Interviewer: The target is an isochorismatase-like domain-containing protein from Weissella.

Target sequence: MWSADVLLVIDMQNGICRRGVADSLDLSNLMQRINTRVQSYHALDKPIIWIQHHDDDIRRHTFDWDFLPELMLNRTTDDIIEKNHPDSFYNTCLDARLQQVGAQHLEICGAQVEFCVDTTIKAAFDREYQLHMLPNMTTTWDNEYMNAKQTQKFYEKIWQNTFVSGLA

Starting minibinder: GEPDYAELARELLDSIAELAEHAERVEDLIEERTFQYVMDELEQAEGKLRRGFRAGGGEEISRLDYERALNDYEDAVELLAEALAAQ

A model of the two together, with the target as the first chain:
């Protein structure tokens, strides 16, 4: 099974991916796809970094802040890095941690497509990391202009041309 | 001169164990979710220290690994103290 140097899982949290009884785009299948990648990285003894977002709406130590319980996070082996900005690098130890483990190739997945995922992809690209993403490894919600699936495909198209490999 | 991060980290492992025992003793006095967050922070702190020592050959640990674990521990201390004060 192919893997990058690090798996980066962005913002897969209750308050981001769930709204009452509604789930973000294809959430159940996405969690299964993410868990398959997580198991691969665990089996290869490669690092996984989980980004956990907080802000005024998603406050630390609340249910909304918790990771989705279906995800196979291992707190003793995996890294958790908290952020309060769309850019996962901004005021975090992410860059230092990636350099410490000698990472050059990053596999990325998570939420939300047009916000923290896109911002983090561009920030990582600017820092010259090599980025990889499998198709359908992100989620988001409908917005005023596009439904969630259209948004995912629109951004995957943007990413595949310059920023990320693996999407074709 | 430089701090002995391996010694500091071993002391921190002891502190983590002590805080975990304390949290368990007072579990019935605080909300179950809060107790779980305290234990999650302590588990993460211990994990960082043990992985950090492994990366350092068993006897050394980096400043980064120590400081990240210390931050988790300090968050657990603050969370538990706040929970107990609210009682």
């Amino acid at each position: 099974m192919w893997s990058a140097d690090v798996l980066l899982v962005i913002d897969m949290q209750n308050g981001i991916c769930r709204r009452g009884v509604a789930d973000s785009l294809d959430l159940s299948n996405l969690m299964q796809r993410i868990n398959t990648r997580v198991q691969s990285y665990h089996a290869l003894d490669k690092p996984i970094i989980w980004i956990q977002h907080h802000d005024d709406d998603i406050r630390r130590h609340t249910f909304d802040w918790d990771f989705l319980p279906e995800l196979m996070l291992n707190r003793t082996t995996d890294d958790i890095i908290e952020k309060n900005h769309p850019d996962s690098f901004y005021n975090t130890c992410l860059d230092a941690r990636l350099q410490q483990v000698g990472a050059q190739h990053l596999e990325i997945c998570g939420a939300q497509v047009e916000f923290c995922v896109d911002t983090t992809i561009k920030a990582a690209f600017d820092r010259e990391y090599q980025l990889h993403m499998l198709p359908n490894m992100t989620t988001t919600w409908d917005n005023e202009y596009m439904n969630a699936k259209q948004t995912q495909k629109f951004y995957e198209k943007i990413w595949q041309n310059t920023f990320v490999s693996g999407l074709a | 001169g430089e701090p002995d991060y391996a010694e500091l980290a071993r002391e921190l492992l002891d502190s983590i164990a002590e805080l975990a025992e304390h949290a368990e003793r007072v579990e019935d006095l605080i909300e179950e979710r809060t107790f779980q967050y305290v234990m999650d922070e302590l588990e993460q702190a211990e994990g960082k220290l043990r992985r950090g020592f492994r990366a350092g050959g068993g006897e050394e640990i980096s400043r980064l690994d120590y400081e990240r674990a210390l931050n988790d521990y300090e968050d657990a201390v603050e969370l538990l103290a706040e929970a107990l004060a609210a009682q």

All structures and changes in binding here are predictions, not measurements.

How does the binder fare with Asp4 to Arg, Gln44 to Arg and Leu64 to Ile?

Designer: It ranks far worse, with no reliable bound structure, so the starting design remains the running best. Originally, loop residue Asp4 has no lasting contact, Gln44 on helix 2 hydrogen bonds to target Arg75, and Leu64 on helix 3 rests against target Ala96 and Gln100. A new arginine might repel Arg75, but the three effects cannot be separated.

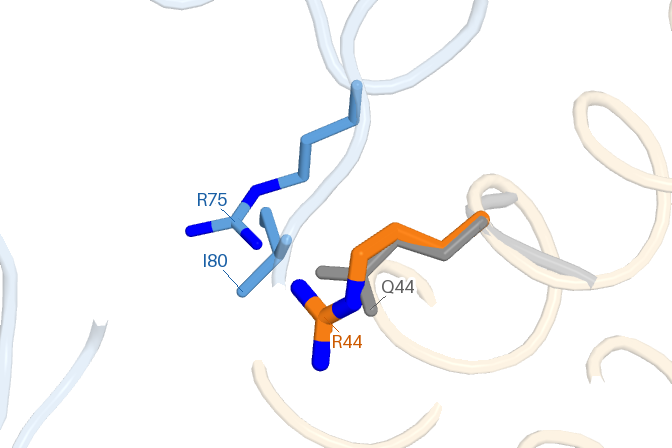
Gln44 to Arg is overlaid on the earlier pose near target Arg75 and Ile80, with the old side chain gray, the new one orange and target residues blue. Throughout, dashed lines are the polar contacts of just the one model drawn; the text goes by what most predictions agree on, which may be fewer bonds.

Interviewer: What about Lys48 to Arg, on helix 2?

Designer: Computed binding goes up, making this the running best. The lysine only grazes target Asp79 and Ile80, whereas arginine forms a salt bridge with Asp79 and hydrogen bonds to the Ile80 backbone. Its broad guanidinium group probably suits both partners. Elsewhere, binder Arg68 gains a hydrogen bond to that backbone, while salt bridges from binder Arg51 to target Asp79 and binder Asp65 to target Arg97 disappear.

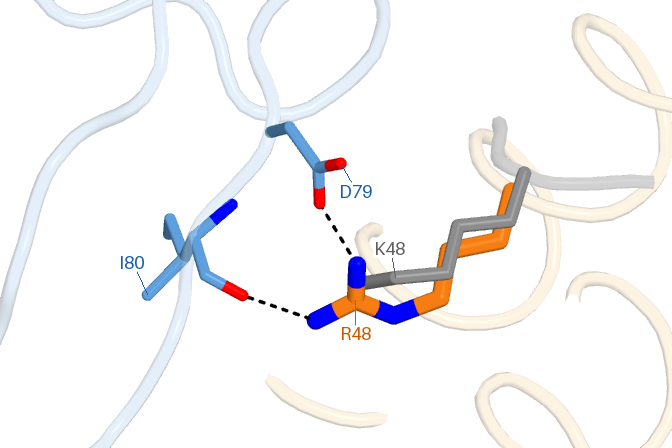
Lys48 to Arg is shown beside target Asp79 and Ile80.

Interviewer: And Arg33 to Gly, Asp40 to Glu and Arg54 to Lys, all on helix 2?

Designer: The ranking is about level, and the variant is not kept. Glycine gives up packing against target Phe63 and a salt bridge with target Asp66. Glu40 preserves the aspartate's salt bridge to target Arg75, and position 54, previously free, just brushes target Asp45. Arg33 may be dispensable, unless the other replacements offset its loss.

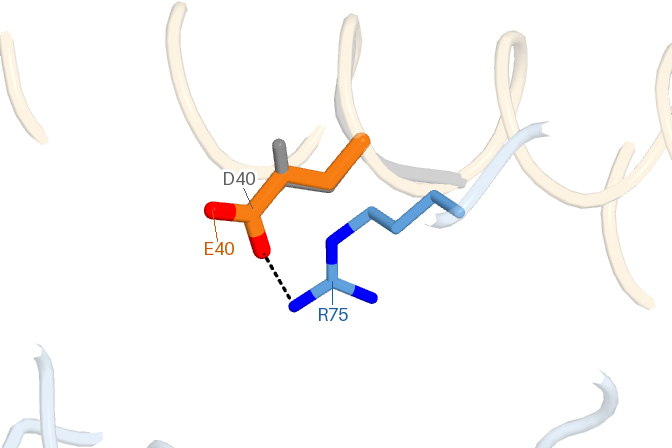
Asp40 to Glu is shown beside target Arg75.

Interviewer: What happens with Tyr37 to Val, Glu43 to Tyr and Asp65 to Ala?

Designer: Computed binding goes down sharply, and the binder's placement becomes uncertain. In the running best, Tyr37 on helix 2 lies against target His61 and hydrogen bonds to target Asp66 and the Thr62 backbone. Glu43 touches target Arg75 and Thr76, and Asp65 hydrogen bonds to target Gln100. Valine lacks tyrosine's ring and hydroxyl, a plausible cost, though any of the three could contribute.

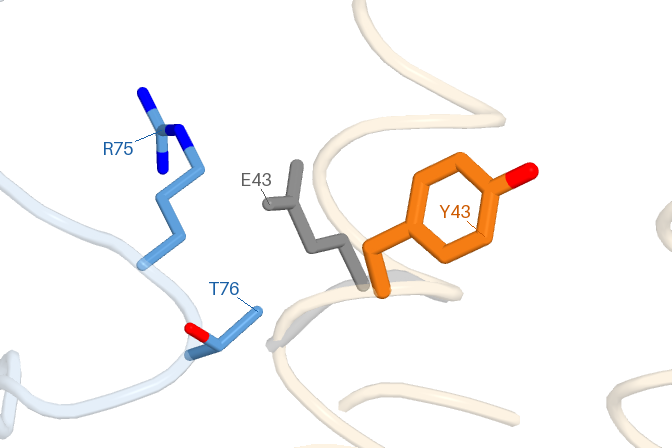
Glu43 to Tyr is overlaid on the earlier pose near target Arg75 and Thr76.

Interviewer: How about Arg51 to Lys alone, on helix 2?

Designer: That ranks far worse, yielding no trustworthy complex. Arg51 lies against target Thr77 and hydrogen bonds to the backbone of Thr76 and Asp78 in the same loop. Lysine keeps the charge, so the loop seems to need arginine's reach and its spread of hydrogen bond donors.

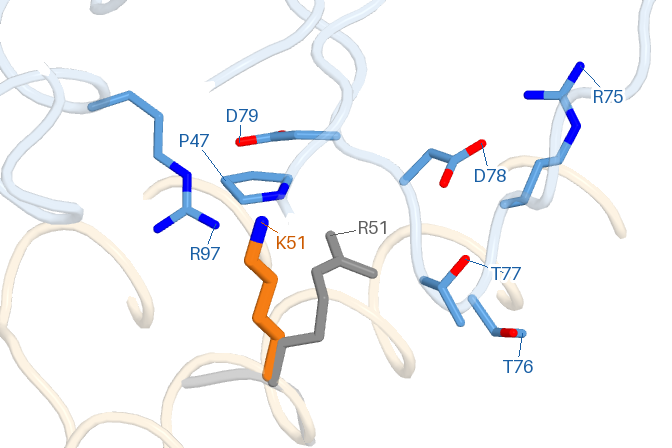
Arg51 to Lys is overlaid on the earlier pose near target Thr76, Thr77 and Asp78.

Interviewer: What does Gln44 to Trp do?

Designer: It sends computed binding far down, leaving no dependable pose. Glutamine fits against target Arg75 and Ile80 while hydrogen bonding to Arg75. Tryptophan is probably too bulky here and, like the earlier arginine, has no side-chain oxygen to accept that bond.

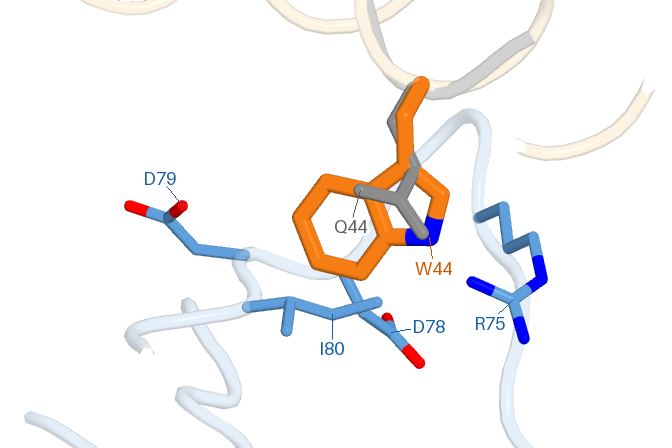
Gln44 to Trp is overlaid on the earlier pose near target Arg75 and Ile80.

Interviewer: And Tyr37 to Trp with Arg51 to Tyr?

Designer: The pair ranks far worse, and its contacts cannot be assigned. Tryptophan lacks the hydroxyl that Tyr37 offers target Asp66, and tyrosine is unlikely to reproduce Arg51's bonds to the target loop. Either loss could be enough.

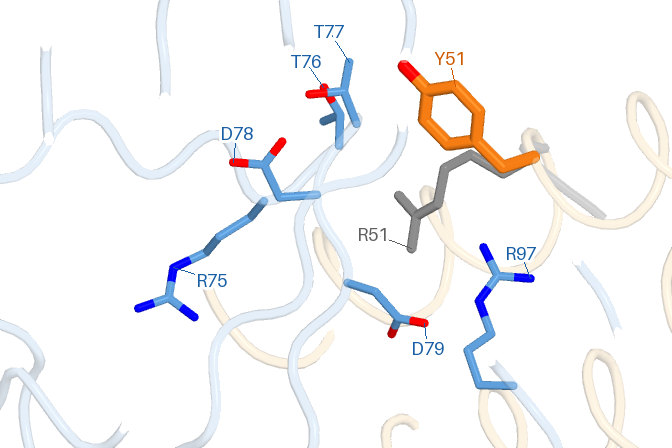
Arg51 to Tyr is overlaid on the earlier pose near target Thr76, Thr77 and Asp78.

Interviewer: What comes of Asp40 to Gly, Arg68 to Val and Leu79 to Ser?

Designer: Computed binding goes down steeply, with no clear bound arrangement. The replacements remove Asp40's charge beside target Arg75 and, on helix 3, Arg68's charge beside target Asp79 and Leu79's bulk against target His61. Glycine may also loosen helix 2. No single cause is isolated.

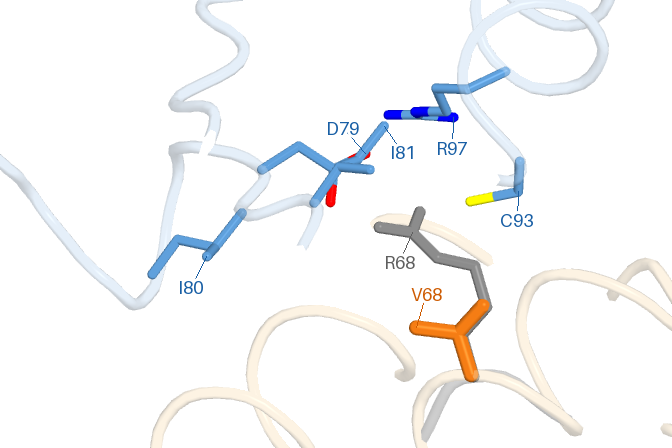
Arg68 to Val is overlaid on the earlier pose near target Asp79, Ile80 and Cys93.

Interviewer: How does Arg48 to Trp with Arg51 to His rank?

Designer: Far worse, and the binder cannot be placed with confidence. These arginines hold adjoining parts of the target, Arg48 at Asp79 and Ile80, and Arg51 along the preceding loop. Rigid, largely uncharged rings are probably poor substitutes beside an acid and exposed backbone oxygens.

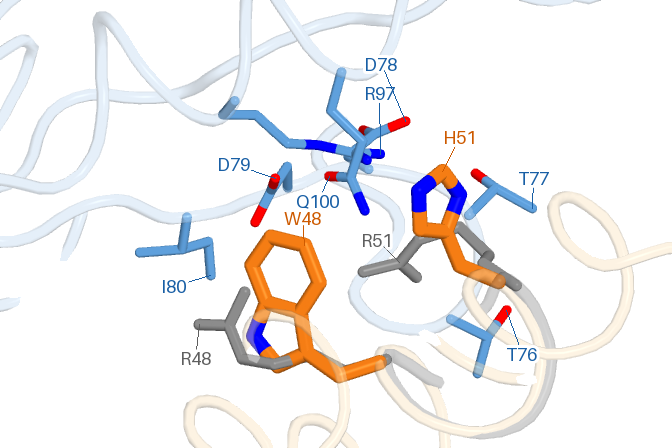
Arg48 to Trp and Arg51 to His are overlaid on the earlier pose near target Thr76 through Ile80.

Interviewer: What about Tyr37 to Phe, Arg51 to Lys and Leu64 to Val?

Designer: This variant also ranks far worse, without a credible complex. Lys51 is already very costly alone and could account for that. We therefore learn little about removing Tyr37's hydroxyl near target Asp66 or shortening Leu64 against target Ala96.

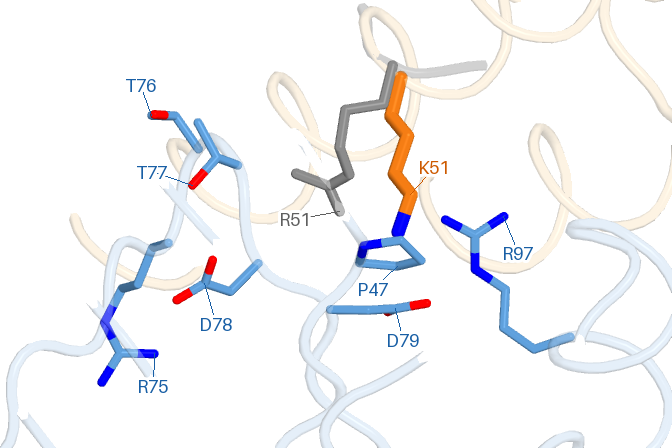
Arg51 to Lys is overlaid on the earlier pose near target Arg75 through Asp79.

Interviewer: And Glu59 to Asp with Arg68 to Met?

Designer: It ranks better and becomes the running best. Loop position 59 makes no lasting contact either way. Methionine keeps Arg68's packing against target Cys93 and gives up its bonds to target Asp79 and Ile80, but removes a positive charge near target Arg97. Binder Arg51 and Asp65 regain their salt bridges, and binder Leu64 now touches Arg97. Relief of crowded positive charge is a plausible reason, although Met68 is not tested alone.

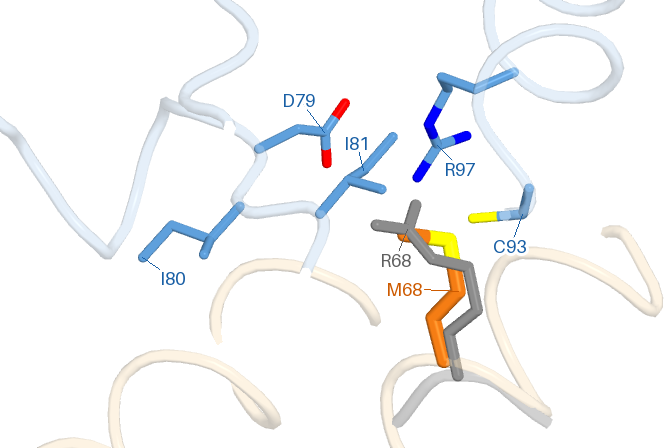
Arg68 to Met is shown beside target Asp79, Ile80, Cys93 and Arg97.

Interviewer: Where do Tyr37 to Arg, Arg51 to Gln and Leu64 to Lys lead?

Designer: Computed binding goes far down, and the pose is unresolved. In the running best, Tyr37 bonds to target Thr62 and Asp66, Arg51 engages target Thr76 through Asp79, and Leu64 nestles against target Cys93, Ala96 and Arg97. Adding charge at the packing sites while removing it beside Asp79 could disrupt all these patches.

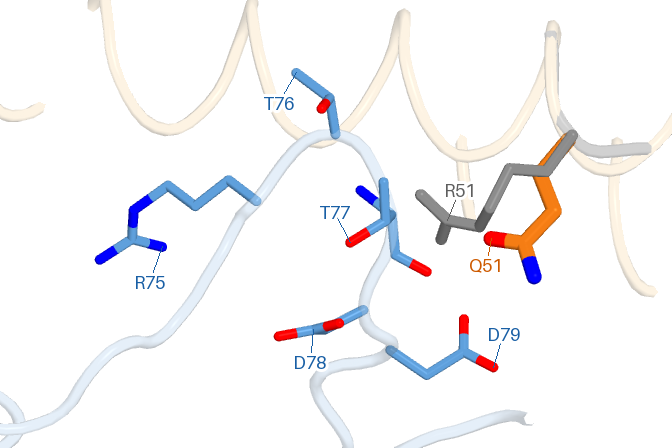
Arg51 to Gln is overlaid on the earlier pose near target Arg75 through Asp79.

Interviewer: What of Arg51 to Gln, Asp65 to Phe and Leu79 to Ile?

Designer: Together they rank far worse, with no reliable structure to inspect. Neutral side chains cannot keep Arg51's salt bridge to target Asp79 or Asp65's to target Arg97, and isoleucine changes the shape facing target His61. Given the lysine result, losing Arg51 is a likely contributor.

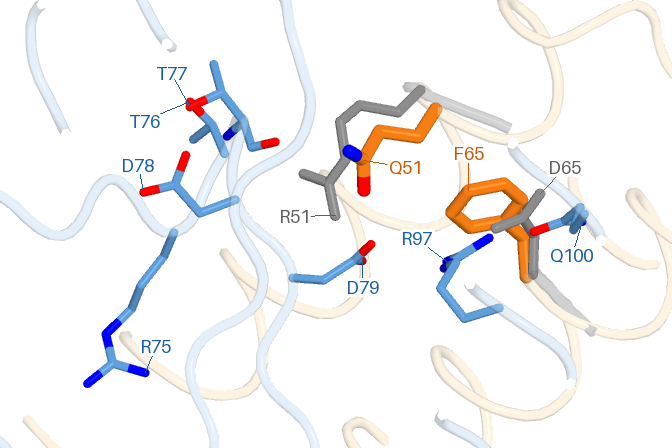
Arg51 to Gln and Asp65 to Phe are overlaid on the earlier pose near target Asp79, Arg97 and Gln100.

Interviewer: How does Leu64 to Phe fare alone?

Designer: Computed binding goes down a long way. Phenylalanine touches target Cys93, Ala96 and Arg97 just as leucine does, so local contacts do not explain the drop. Elsewhere, binder Arg48 loses its salt bridge to target Asp79, and binder Asp75 is no longer close to target Glu82. The larger ring may be shifting the binder.

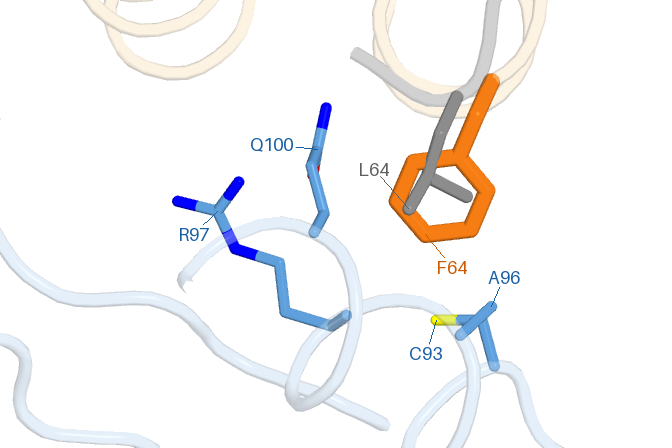
Leu64 to Phe is shown beside target Cys93, Ala96 and Arg97.

Interviewer: And Glu43 to Ile, Gly56 to Leu and Arg63 to Glu?

Designer: This variant ranks better and takes over as the running best. Ile43 keeps glutamate's packing against target Arg75 but not Thr76, while positions 56 and 63 have no stable target contact before or after. The contacts offer no clear explanation. Replacing glycine might steady helix 2, but no replacement can be credited individually.

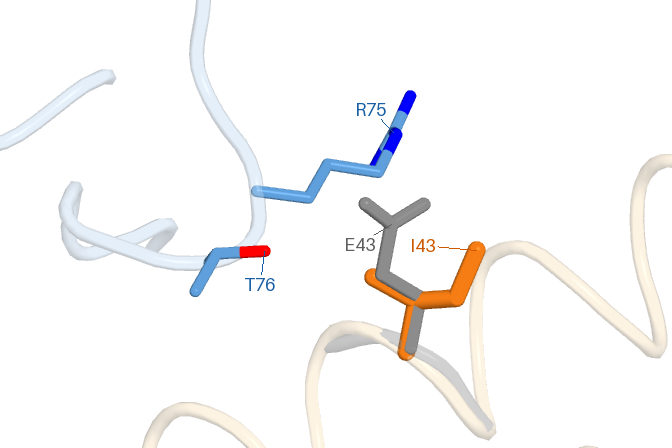
Glu43 to Ile is shown beside target Arg75 and Thr76.

Interviewer: What happens with Arg33 to Leu, Ile43 to Glu and Ser62 to Thr?

Designer: The result ranks far worse, and no convincing complex emerges. Beforehand, Arg33 meets target Phe63 and Asp66, Ile43 touches target Arg75, and loop residue Ser62 hydrogen bonds to target Gln100. Earlier designs tolerate Glu43 and Gly33, which may implicate Thr62 or Leu33 specifically, but the cause remains open.

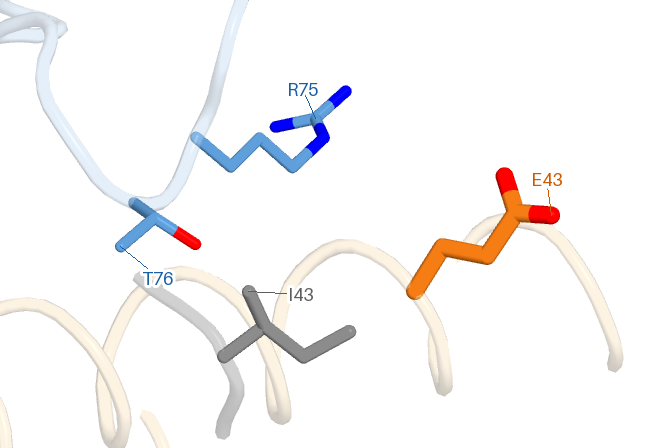
Ile43 to Glu is overlaid on the earlier pose near target Arg75 and Thr76.

Interviewer: What about Leu64 to Ile by itself?

Designer: Computed binding goes down, so leucine stays. Isoleucine still touches target Ala96 but loses Cys93 and Arg97. The two side chains are the same size, which suggests that branching nearer the backbone fits this target helix less well.

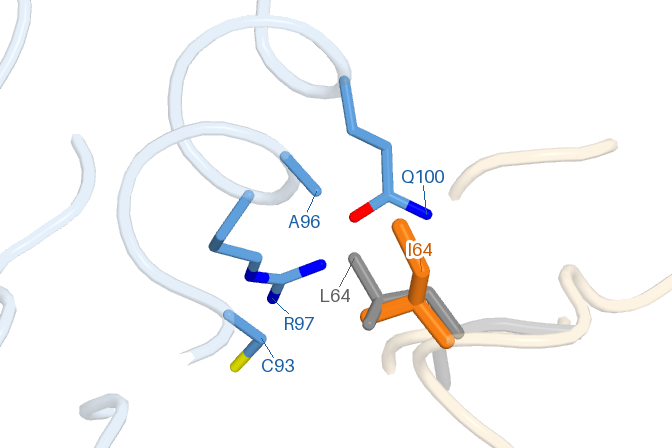
Leu64 to Ile is shown beside target Cys93, Ala96 and Arg97.

Interviewer: Which design is best overall?

Designer: The one carrying Glu43 to Ile, Lys48 to Arg, Gly56 to Leu, Glu59 to Asp, Arg63 to Glu and Arg68 to Met. It ranks far better than the start, and its interface is predicted with confidence.

Its sequence is: GEPDYAELARELLDSIAELAEHAERVEDLIEERTFQYVMDELIQAEGRLRRGFRALGGDEISELDYEMALNDYEDAVELLAEALAAQ

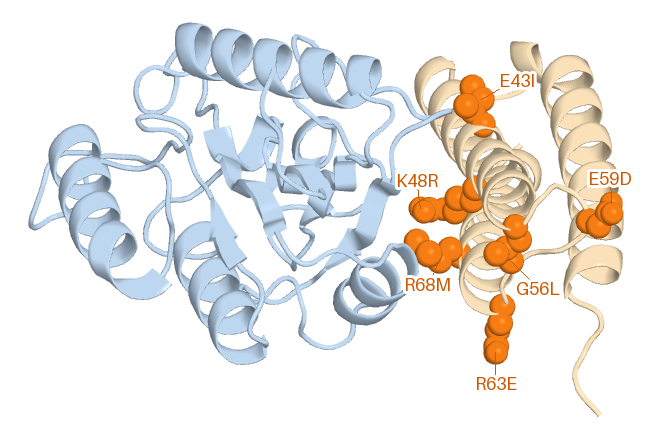
The final complex shows the target in pale blue, the binder in pale orange and side chains that differ from the start as orange spheres.

Interviewer: So what does this target want from a binder?

Designer: On helix 2, the predictions favor arginine over lysine at 48 and 51, to engage target Asp79 and the surrounding backbone, and glutamine at 44 beside target Arg75. On helix 3, they favor leucine at 64 against target Cys93, Ala96 and Arg97. Single replacements support each of these choices.

With less direct evidence, they favor Tyr37 against target His61 and Asp66, and uncharged Met68 against target Cys93. The best design also keeps acids at 40 for target Arg75, at 41 and 75 for target Arg60, and at 65 for target Arg97.

The predictions argue against giving up Arg51, adding bulk at 44, or enlarging or rebranching Leu64. Matching charge at 51 or size at 64 is not enough, so shape appears to matter as well.